# Mutating an antibody Fv against a putative phage recombinase

The target was a putative RecA/RadA family phage recombinase from Chryseobacterium sp. 7.

Target sequence, possibly a single domain: MKNYIEKGEFLHTVLEDTVKGGDLVIKEDTIGVAVSDGNGIDLCAIAVEGVFELPKATGVALSQGKKAYFISADKTVTGVASGNTLIGYVWETADATNPVVRVKIG

Starting Fv, numbered sequentially along each chain: VH: QVQLKESGPGLVAPSQSLSITCTVSGFSRTLSVVNWVRQPPGKGLEWLGMIWYNDKKYYNSALKSRLSISKDNSKSQVFLKMNSLHTDDTARYYCARKDTSNADYWGQGTTLTVSS VL: DIQMTQSPASLSASVGETVTITCRASGNTDKDVAWYQQKQGKSPQLLVYYADKLEDGVPSRFSGSGSGTQYSLKINSLQPEDFGSYYCQHNGANSQTFGGGTKLEIK

Modelled complex:
């Protein structure tokens, strides 16, 4: 196979110094999770596939298998589509007071 | 292992204030919700309030005027303050933490006695 | 705040029996209901979250059910280690409320 490059699990890009490892990152239309802190200079990896534990919006229960959306202003996961970005699917039910939710990306 | 330990004054006079500290030790996570719950001797559980990872706070509406919850992430501590104590505030006070999945961890609780 | 009316307040049963504890909410809780077990002298432990999801490590003889304002905890084939107190809890967005509790005694 002469056109195979790599598995495509990671996208390398420059991340701003406000980005911390583990943060949900939206690069153009691509959804990923930062592998390391950004510094605005060096290439960093974002993981574009996998199940990740992300901050959940306060007071929402998220059921397994439902679509997961990201609130950019809060940097949290919600089930509400309007005004938010689809990032994947809820991997495990998170009740209303769970501070995190597991989300499948990719 | 995450472990929680409540520490407080044990005995306090009526009309005084309570301050209890919940110290989190073991494997630390930054995203959490900490709840405060009390249980009078021989009675049921009563929720007091909670503090979220983003400093949002919620209180039992019947007790809200007397309660204050805060945290210090650098020390892995959560604080409960309660003013104007009555003898009815005698109870075991627990902190409980969620920081992954839906599981929570509870401290052993610390007893507060309000007596003159 | 949502009020949780739990019944019965106390219950005696023999090993091997099936028991059911109920909670009624004063308003729709959208399955934001949890069940806790508290053994004598111990801290509460989560059994069920989101009305019917069993917490990891909890024996399958425990099950939760319900929606809207009516919720139940069922314990099949009661074991000696199941005695203690049980609490339902509204696990709400802005507040939480425990039911009054059920003391389960094994004969």
């Amino acid at each position: 196979m002469k056109n195979y490059i790599e598995k495509g699990e990671f996208l390398h890009t420059v991340l701003e110094d406000t980005v911390k490892g583990g943060d949900l990152v939206i690069k153009e239309d691509t959804i990923g999770v930062a592998v390391s802190d950004g510094n605005g200079i060096d290439l960093c990896a974002i993981a574009v596939e996998g199940v990740f534990e992300l901050p959940k919006a306060t007071g929402v229960a998220l059921s397994q298998g439902k679509k997961a959306y990201f609130i950019s202003a809060d940097k949290t996961v919600t089930g509400v589509a309007s005004g938010n970005t689809l990032i994947g699917y809820v991997w495990e039910t998170a009740d209303a007071t769970n501070p995190v939710v597991r989300v499948k990306i990719g | 292992q995450v472990q929680l330990k409540e520490s407080g004054p044990g005995l306090v006079a009526p009309s005084q204030s309570l301050s209890i500290t919940c110290t989190v030790s073991g494997f630390s996570r930054t995203l959490s919700v900490v709840n405060w719950v009390r249980q009078p001797p021989g009675k049921g559980l009563e929720w007091l309030g909670m503090i979220w990872y983003n400093d949002k706070k919620y209180y039992n509406s019947a007790l809200k005027s007397r309660l204050s919850i805060s945290k210090d992430n650098s020390k892995s501590q959560v604080f409960l303050k309660m003013n104007s104590l009555h003898t009815d505030d005698t109870a075991r006070y627990y902190c409980a933490r969620k920081d992954t999945s839906n599981a929570d961890y509870w401290g052993q609780g610390t007893t507060l006695t309000v007596s003159s | 705040d949502i009020q949780m009316t739990q019944s019965p307040a106390s219950l005696s049963a023999s090993v091997g029996e099936t028991v059911t504890i109920t909670c009624r909410a004063s308003g729709n809780t959208d399955k934001d209901v949890a069940w806790y077990q508290q053994k004598q002298g111990k801290s509460p432990q989560l059994l069920v979250y989101y009305a019917d999801k069993l917490e990891d490590g909890v024996p399958s003889r425990f099950s939760g059910s319900g929606s809207g304002t009516q919720y139940s905890l069922k314990i099949n084939s009661l074991q000696p280690e199941d005695f203690g107190s049980y609490y339902c809890q509204h696990n709400g967005a802005n507040s939480q409320t425990f039911g009054g509790g059920t003391k389960l005694e094994i004969k």

All structures and binding effects here are model predictions, and experiments might show something different.

## Round 1

Heavy-chain Leu31→Tyr and light-chain Lys53→Asn together raised predicted affinity. Tyr31, in CDR-H1, lay against target Pro55 and Val100 as leucine had, offering that nonpolar patch a broader face. In CDR-L2, Asn53 settled against target Thr93, which lysine had only grazed. Either could explain the gain, and both entered the current lead.

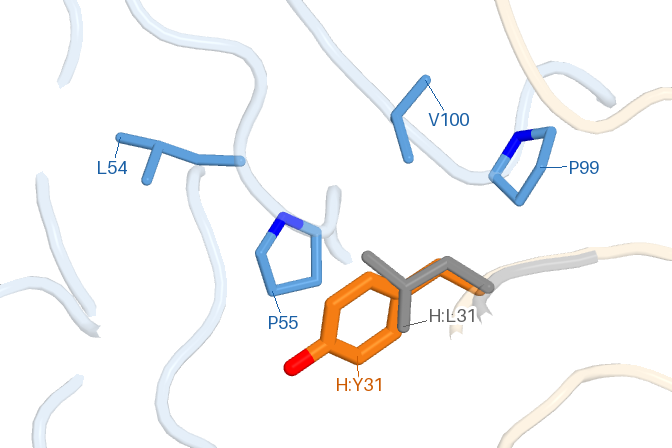
Heavy-chain Leu31→Tyr near target Pro55 and Val100, with the old side chain gray, the new one orange and target residues blue. In every panel, a dashed line is a polar contact in that particular model; the text follows the consensus of the predictions, so the two can differ.

## Round 2

With heavy-chain Trp52→Asp and light-chain Asn91→Asp, predicted affinity was far lower, and the complex could not be modelled reliably. Trp52, in CDR-H2, had covered target Thr58 and Thr97 through Pro99, a surface too wide for aspartate. Asn91, in CDR-L3, had hydrogen-bonded to target Asp95, so a negative charge there probably invited repulsion.

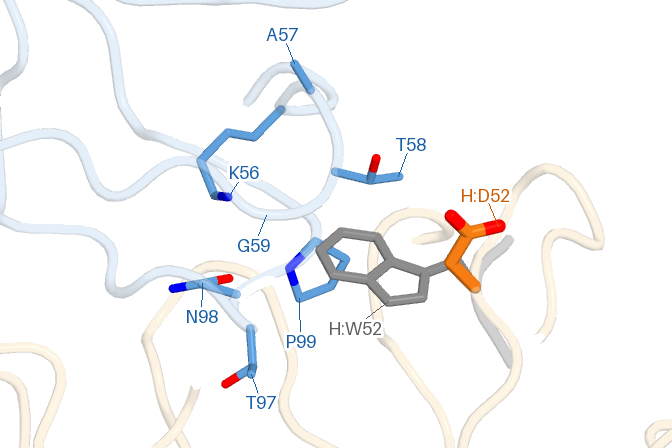
Heavy-chain Trp52→Asp, overlaid on the earlier pose, near target Thr58, Thr97, Asn98 and Pro99.

## Round 3

Heavy-chain Tyr31→Ser with light-chain Tyr50→Glu gave a poorer predicted binder. Serine hardly reached target Pro55 and Val100. Glu50, in CDR-L2, kept tyrosine's contacts with target Ala61 and Thr93 but also met Asp95. Lost nonpolar contact and neighboring acids are both plausible costs.

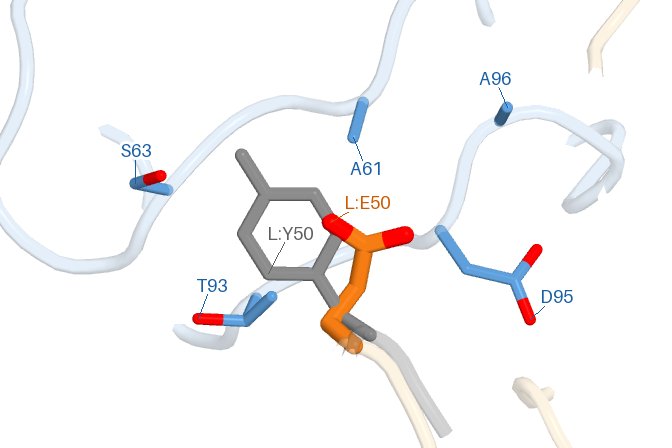
Light-chain Tyr50→Glu near target Ala61, Thr93 and Asp95.

## Round 4

Pairing heavy-chain Trp52→Thr with heavy-chain Thr100→Phe sent predicted affinity much lower. Thr52 reached target Thr58 but left the stretch from Thr97 to Pro99 that tryptophan had covered. In CDR-H3, Phe100 traded a hydrogen bond to target Glu53 for a ring pressed against Glu53 and Arg102, likely a poor exchange at such a polar site.

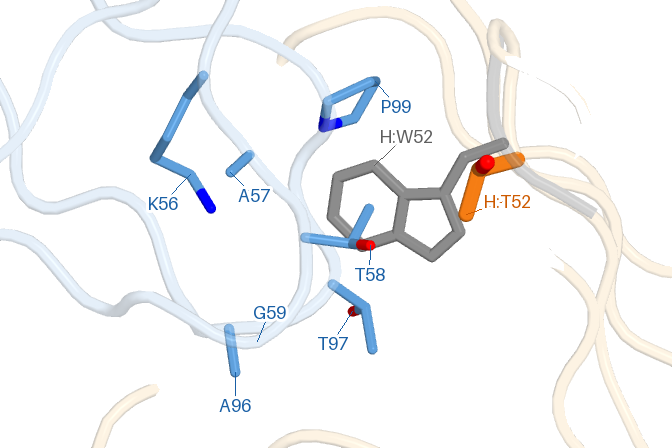
Heavy-chain Trp52→Thr near target Thr58, Thr97 and Pro99.

## Round 5

Heavy-chain Val33→Thr and light-chain Asn94→Asp made a better predicted binder. In CDR-H1, valine had rested against target Pro99, whereas threonine, similar in shape but bearing a hydroxyl, hydrogen-bonded to the backbone of target Thr97. Light-chain position 94 had no lasting target contact before or after. The new bond is a plausible explanation, though the mutations were not tested separately. Both were kept.

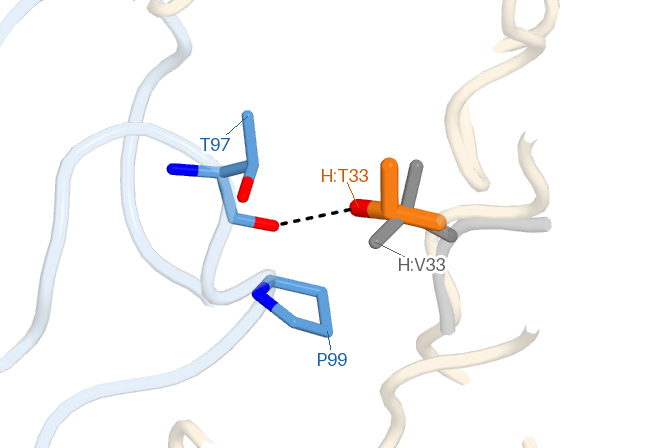
Heavy-chain Val33→Thr beside target Thr97 and Pro99.

## Round 6

Combining heavy-chain Ser32→Tyr with light-chain Asp32→Glu and Gln96→Leu left predicted affinity about the same. Tyr32 and Leu96 only brushed target Pro99 and Thr97, respectively, like their predecessors. The longer Glu32, in CDR-L1, made fuller contact with target Ala61. Elsewhere, hydrogen bonds were both gained and lost, perhaps cancelling out. The current lead stayed.

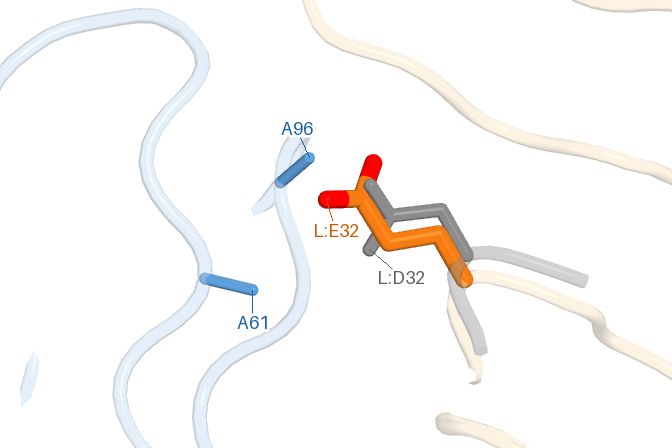
Light-chain Asp32→Glu near target Ala61 and Ala96.

## Round 7

Predicted affinity was essentially unchanged by heavy-chain Tyr53→Trp and Asp99→Glu. In CDR-H2, tryptophan gave up tyrosine's hydrogen bond to the backbone of target Lys56 and sat only loosely near Pro99. Glu99 remained at the interface's edge, as aspartate had. New hydrogen bonds to target Thr58 and Ser63 elsewhere may have compensated. Neither mutation was retained.

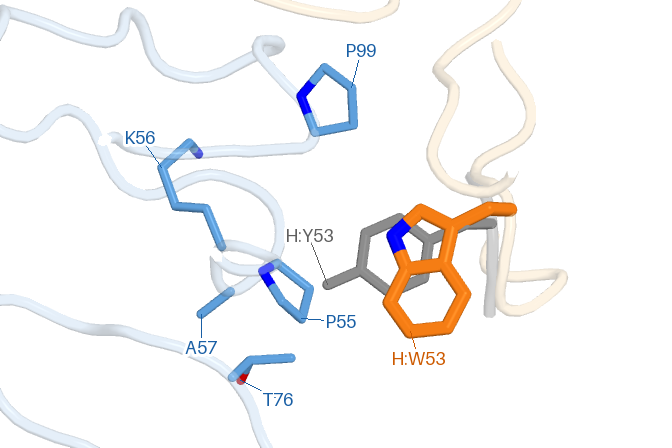
Heavy-chain Tyr53→Trp near target Pro55, Lys56, Thr76 and Pro99.

## Round 8

Heavy-chain Ser32→Tyr plus light-chain Asn53→Glu produced a comparable predicted binder. Tyr32 again just skimmed target Pro99. Glu53 hydrogen-bonded to target Thr93, which asparagine only grazed in the current lead. However, light-chain Asp56 came close to the similarly charged target Glu92, and bonds to target Lys56 and Thr97 were lost, possibly offsetting that gain. The pair was dropped.

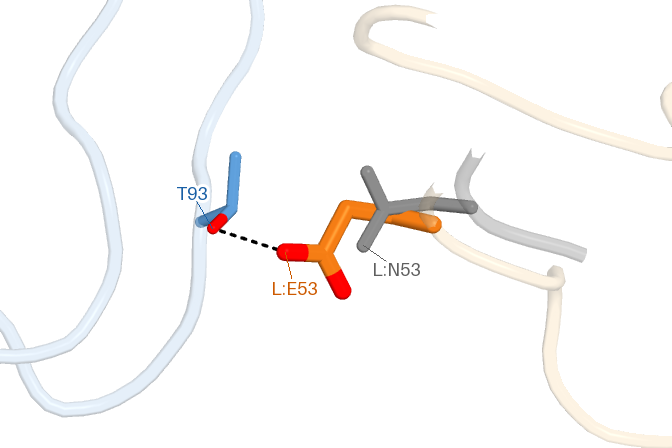
Light-chain Asn53→Glu beside target Thr93.

## Round 9

Heavy-chain Lys98→Phe and light-chain Asp32→Ala yielded a far poorer predicted binder, with no dependable placement on the target. Lys98, in CDR-H3, had formed a salt bridge with target Asp95 and a hydrogen bond to Thr97, neither possible for a phenylalanine side chain. Asp32 had been only lightly engaged with target Ala61 and Ala96, making the lost lysine the likelier cause.

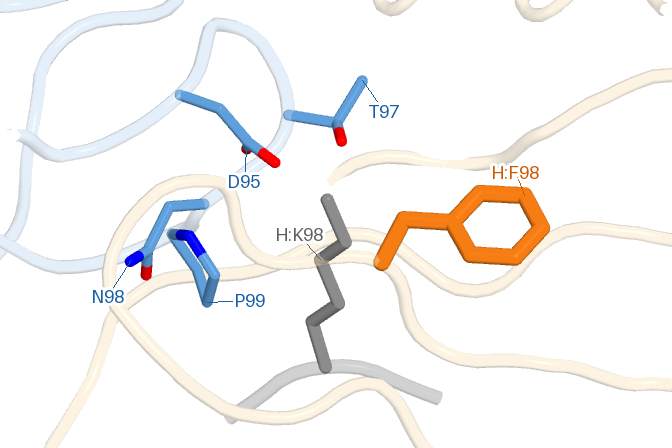
Heavy-chain Lys98→Phe, overlaid on the earlier pose, near target Asp95 and Thr97.

## Round 10

After heavy-chain Met50→Val and light-chain Tyr49→Arg, predicted affinity fell sharply and the binding geometry became uncertain. Met50, in CDR-H2, had touched target Thr97, which the shorter valine might not reach. Tyr49, a framework residue, had leaned against target Thr93, and arginine replaced its flat ring with a flexible, charged chain. Either change could have unsettled the interface.

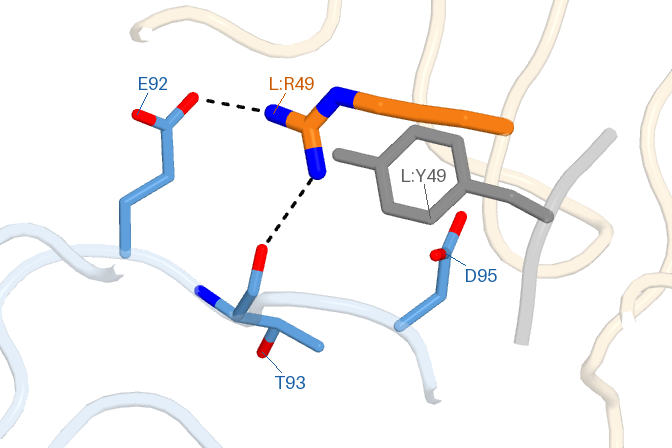
Light-chain Tyr49→Arg near target Glu92, Thr93 and Asp95.

## Round 11

Heavy-chain Tyr31→Lys alongside light-chain Asp32→Ser lowered predicted affinity. Lysine still contacted target Pro55 and Val100, and serine stayed marginal near target Ala61 and Ala96. These similar contacts do not explain the decline, although a charged, flexible side chain may suit the proline and valine patch less well than tyrosine.

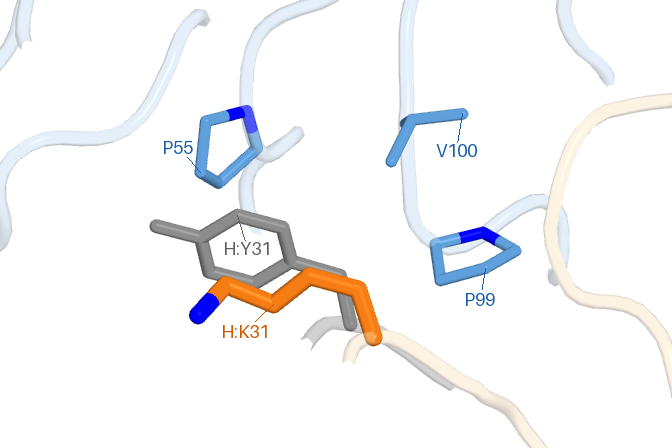
Heavy-chain Tyr31→Lys near target Pro55, Pro99 and Val100.

## Round 12

Heavy-chain Ser32→Tyr and Tyr58→Phe, with light-chain Gln96→Leu, resulted in higher predicted affinity. Phe58, in CDR-H2, closed against target Thr58, and Leu96, in CDR-L3, against target Thr97, where the old residues had made only glancing contact. Threonine's methyl group can suit such nonpolar partners. Tyr32 stayed peripheral near target Pro99. Light-chain Asp32 also gained a bond to the backbone of target Ala96, while heavy-chain Tyr53 lost its bond to target Lys56.

Tyr32 and Leu96 had brought no net gain in round 6, which hints at Phe58, but that round also altered light-chain Asp32, so the credit is uncertain. All three joined the current lead.

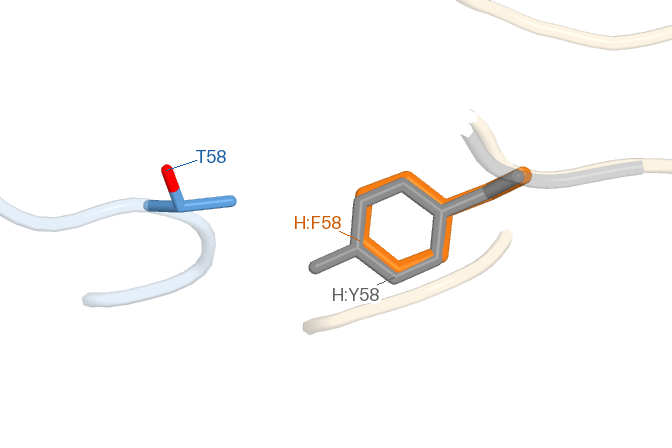
Heavy-chain Tyr58→Phe beside target Thr58.

## Round 13

Heavy-chain Tyr32→Arg and Tyr53→Phe, together with light-chain Gly92→Leu, made predicted affinity much lower. Arg32 and Leu92 remained on the fringe, near target Pro99 and Ala96 respectively, and Phe53 actually gained contact with target Pro55 and Pro99. Those contacts do not explain the fall. Lost hydrogen bonds from heavy-chain Thr100 to target Glu53 and light-chain Asn91 to target Thr97 may have contributed.

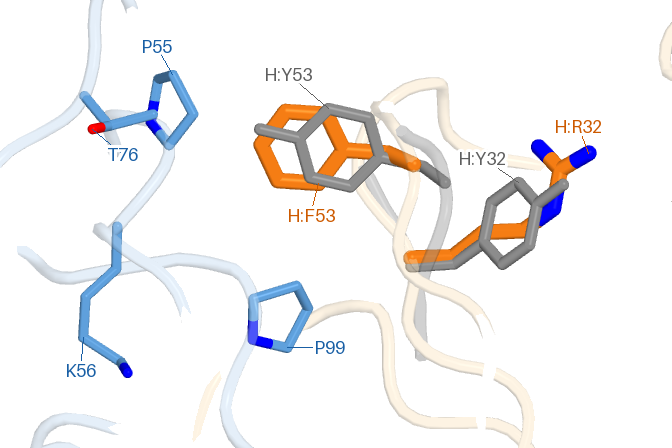
Heavy-chain Tyr53→Phe and Tyr32→Arg near target Pro55, Lys56, Thr76 and Pro99.

## Round 14

The heavy-chain trio Tyr31→Phe, Trp52→Asn and Asp99→Met was a far poorer predicted binder, without a trustworthy docked structure. Phe31 preserved the ring that had faced target Pro55 and Val100, and Asp99 had been peripheral. Trp52, however, had spanned target Thr58 and Ala96 through Pro99. Every smaller replacement there accompanied a large drop, which implicates the tryptophan, though it was never mutated alone.

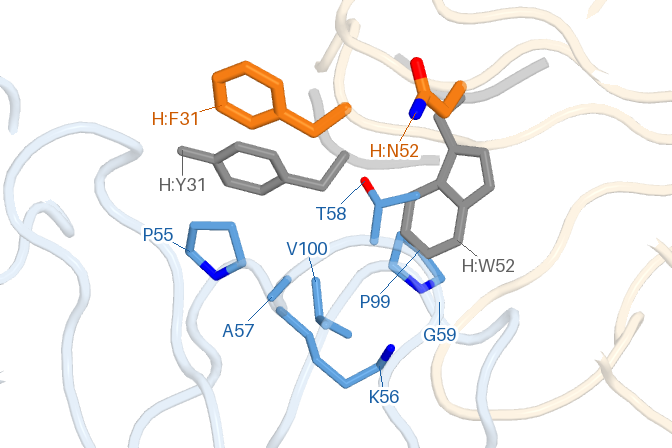
Heavy-chain Trp52→Asn and Tyr31→Phe, overlaid on the earlier pose, near target Pro55, Thr58, Pro99 and Val100.

## Round 15

Heavy-chain Tyr31→Met and Asn102→Asp, plus light-chain Tyr49→Arg, left predicted affinity far lower. Met31 still met target Pro55 and Val100, and Arg49 turned a faint contact with target Thr93 into a bond to its backbone. In CDR-H3, Asn102 had hydrogen-bonded to target Asn98 and the backbone of Thr93 and Asp95. Aspartate, lacking the amide's donor group, lost that network and approached acidic target Glu92. Its new salt bridge to target Arg102 apparently could not offset the combined changes.

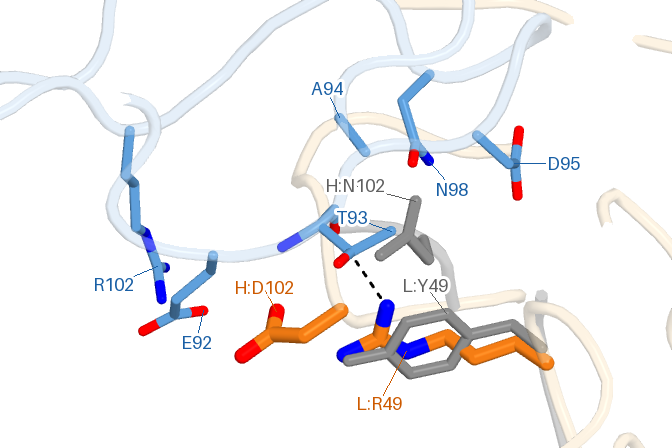
Heavy-chain Asn102→Asp and light-chain Tyr49→Arg near target Glu92, Thr93, Asp95, Asn98 and Arg102.

## Round 16

Heavy-chain Tyr31→His and Thr33→Ile led to a much poorer predicted binder. Histidine retained contact with target Pro55 and Val100. Isoleucine touched target Thr97 but could not reproduce threonine's hydrogen bond to its backbone. Heavy-chain Met50 and Trp52 also lost contacts around target Ala96 to Asn98, suggesting that the extra bulk disturbed its neighbors.

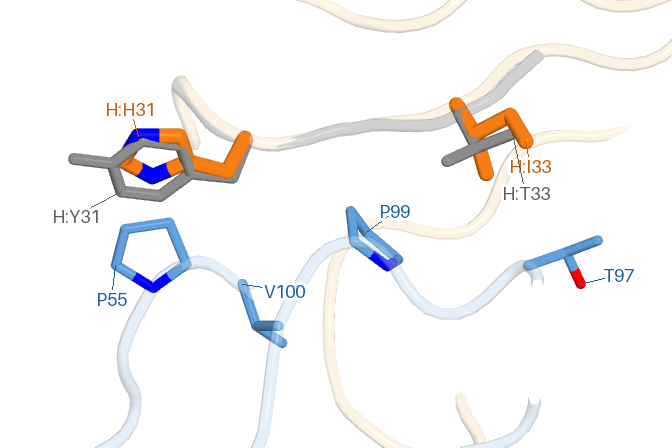
Heavy-chain Tyr31→His and Thr33→Ile near target Pro55, Thr97, Pro99 and Val100.

## The best design

The round 12 design finished best, a far better predicted binder than the start, with a confidently modelled interface. It carried heavy-chain Tyr31, Tyr32, Thr33 and Phe58, and light-chain Asn53, Asp94 and Leu96.

Final sequence: VH: QVQLKESGPGLVAPSQSLSITCTVSGFSRTYYTVNWVRQPPGKGLEWLGMIWYNDKKFYNSALKSRLSISKDNSKSQVFLKMNSLHTDDTARYYCARKDTSNADYWGQGTTLTVSS VL: DIQMTQSPASLSASVGETVTITCRASGNTDKDVAWYQQKQGKSPQLLVYYADNLEDGVPSRFSGSGSGTQYSLKINSLQPEDFGSYYCQHNGADSLTFGGGTKLEIK

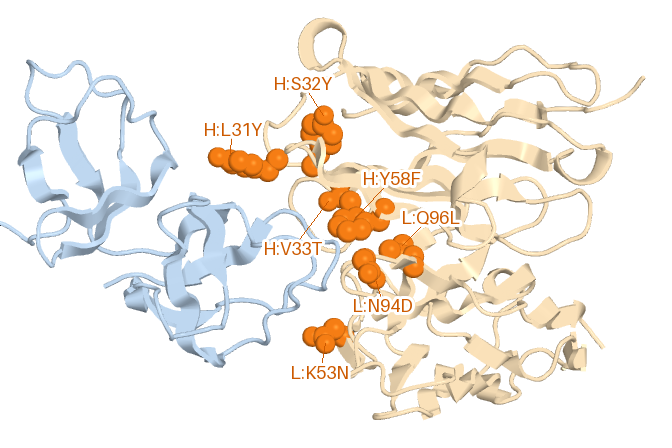
The whole final complex, with the target pale blue, the binder pale orange and side chains that differ from the start as orange spheres.

## What this target wants

Because mutations always came in groups, these preferences are inferred. The predictions favor a binder centered on the target loop from Thr93 to Pro99. On the heavy chain, that means a positive Lys98 for target Asp95, a neutral amide at Asn102 for the backbone and target Asn98, and a small hydroxyl-bearing Thr33 for the backbone of target Thr97. Light-chain Asn91 adds polar contact with that threonine, while heavy-chain Thr100 bonds to target Glu53 and Arg102.

Around this polar core, the predictions favor broad rings and nonpolar surfaces: heavy-chain Trp52 across the loop, Tyr31 against target Pro55 and Val100, and Phe58 against target Thr58. Heavy-chain Met50 and light-chain Leu96 suit target Thr97, and light-chain Tyr49 and Tyr50 are worth keeping near target Thr93.

The predictions disfavor shrinking heavy-chain Trp52, replacing the core's hydrogen-bonding side chains with bulky hydrophobic ones, and introducing acids at heavy-chain 102 or light-chain 50 and 91, near target Glu92 and Asp95. That last caution depends on position, since light-chain Asp32 sat beside target Asp95 in the best design.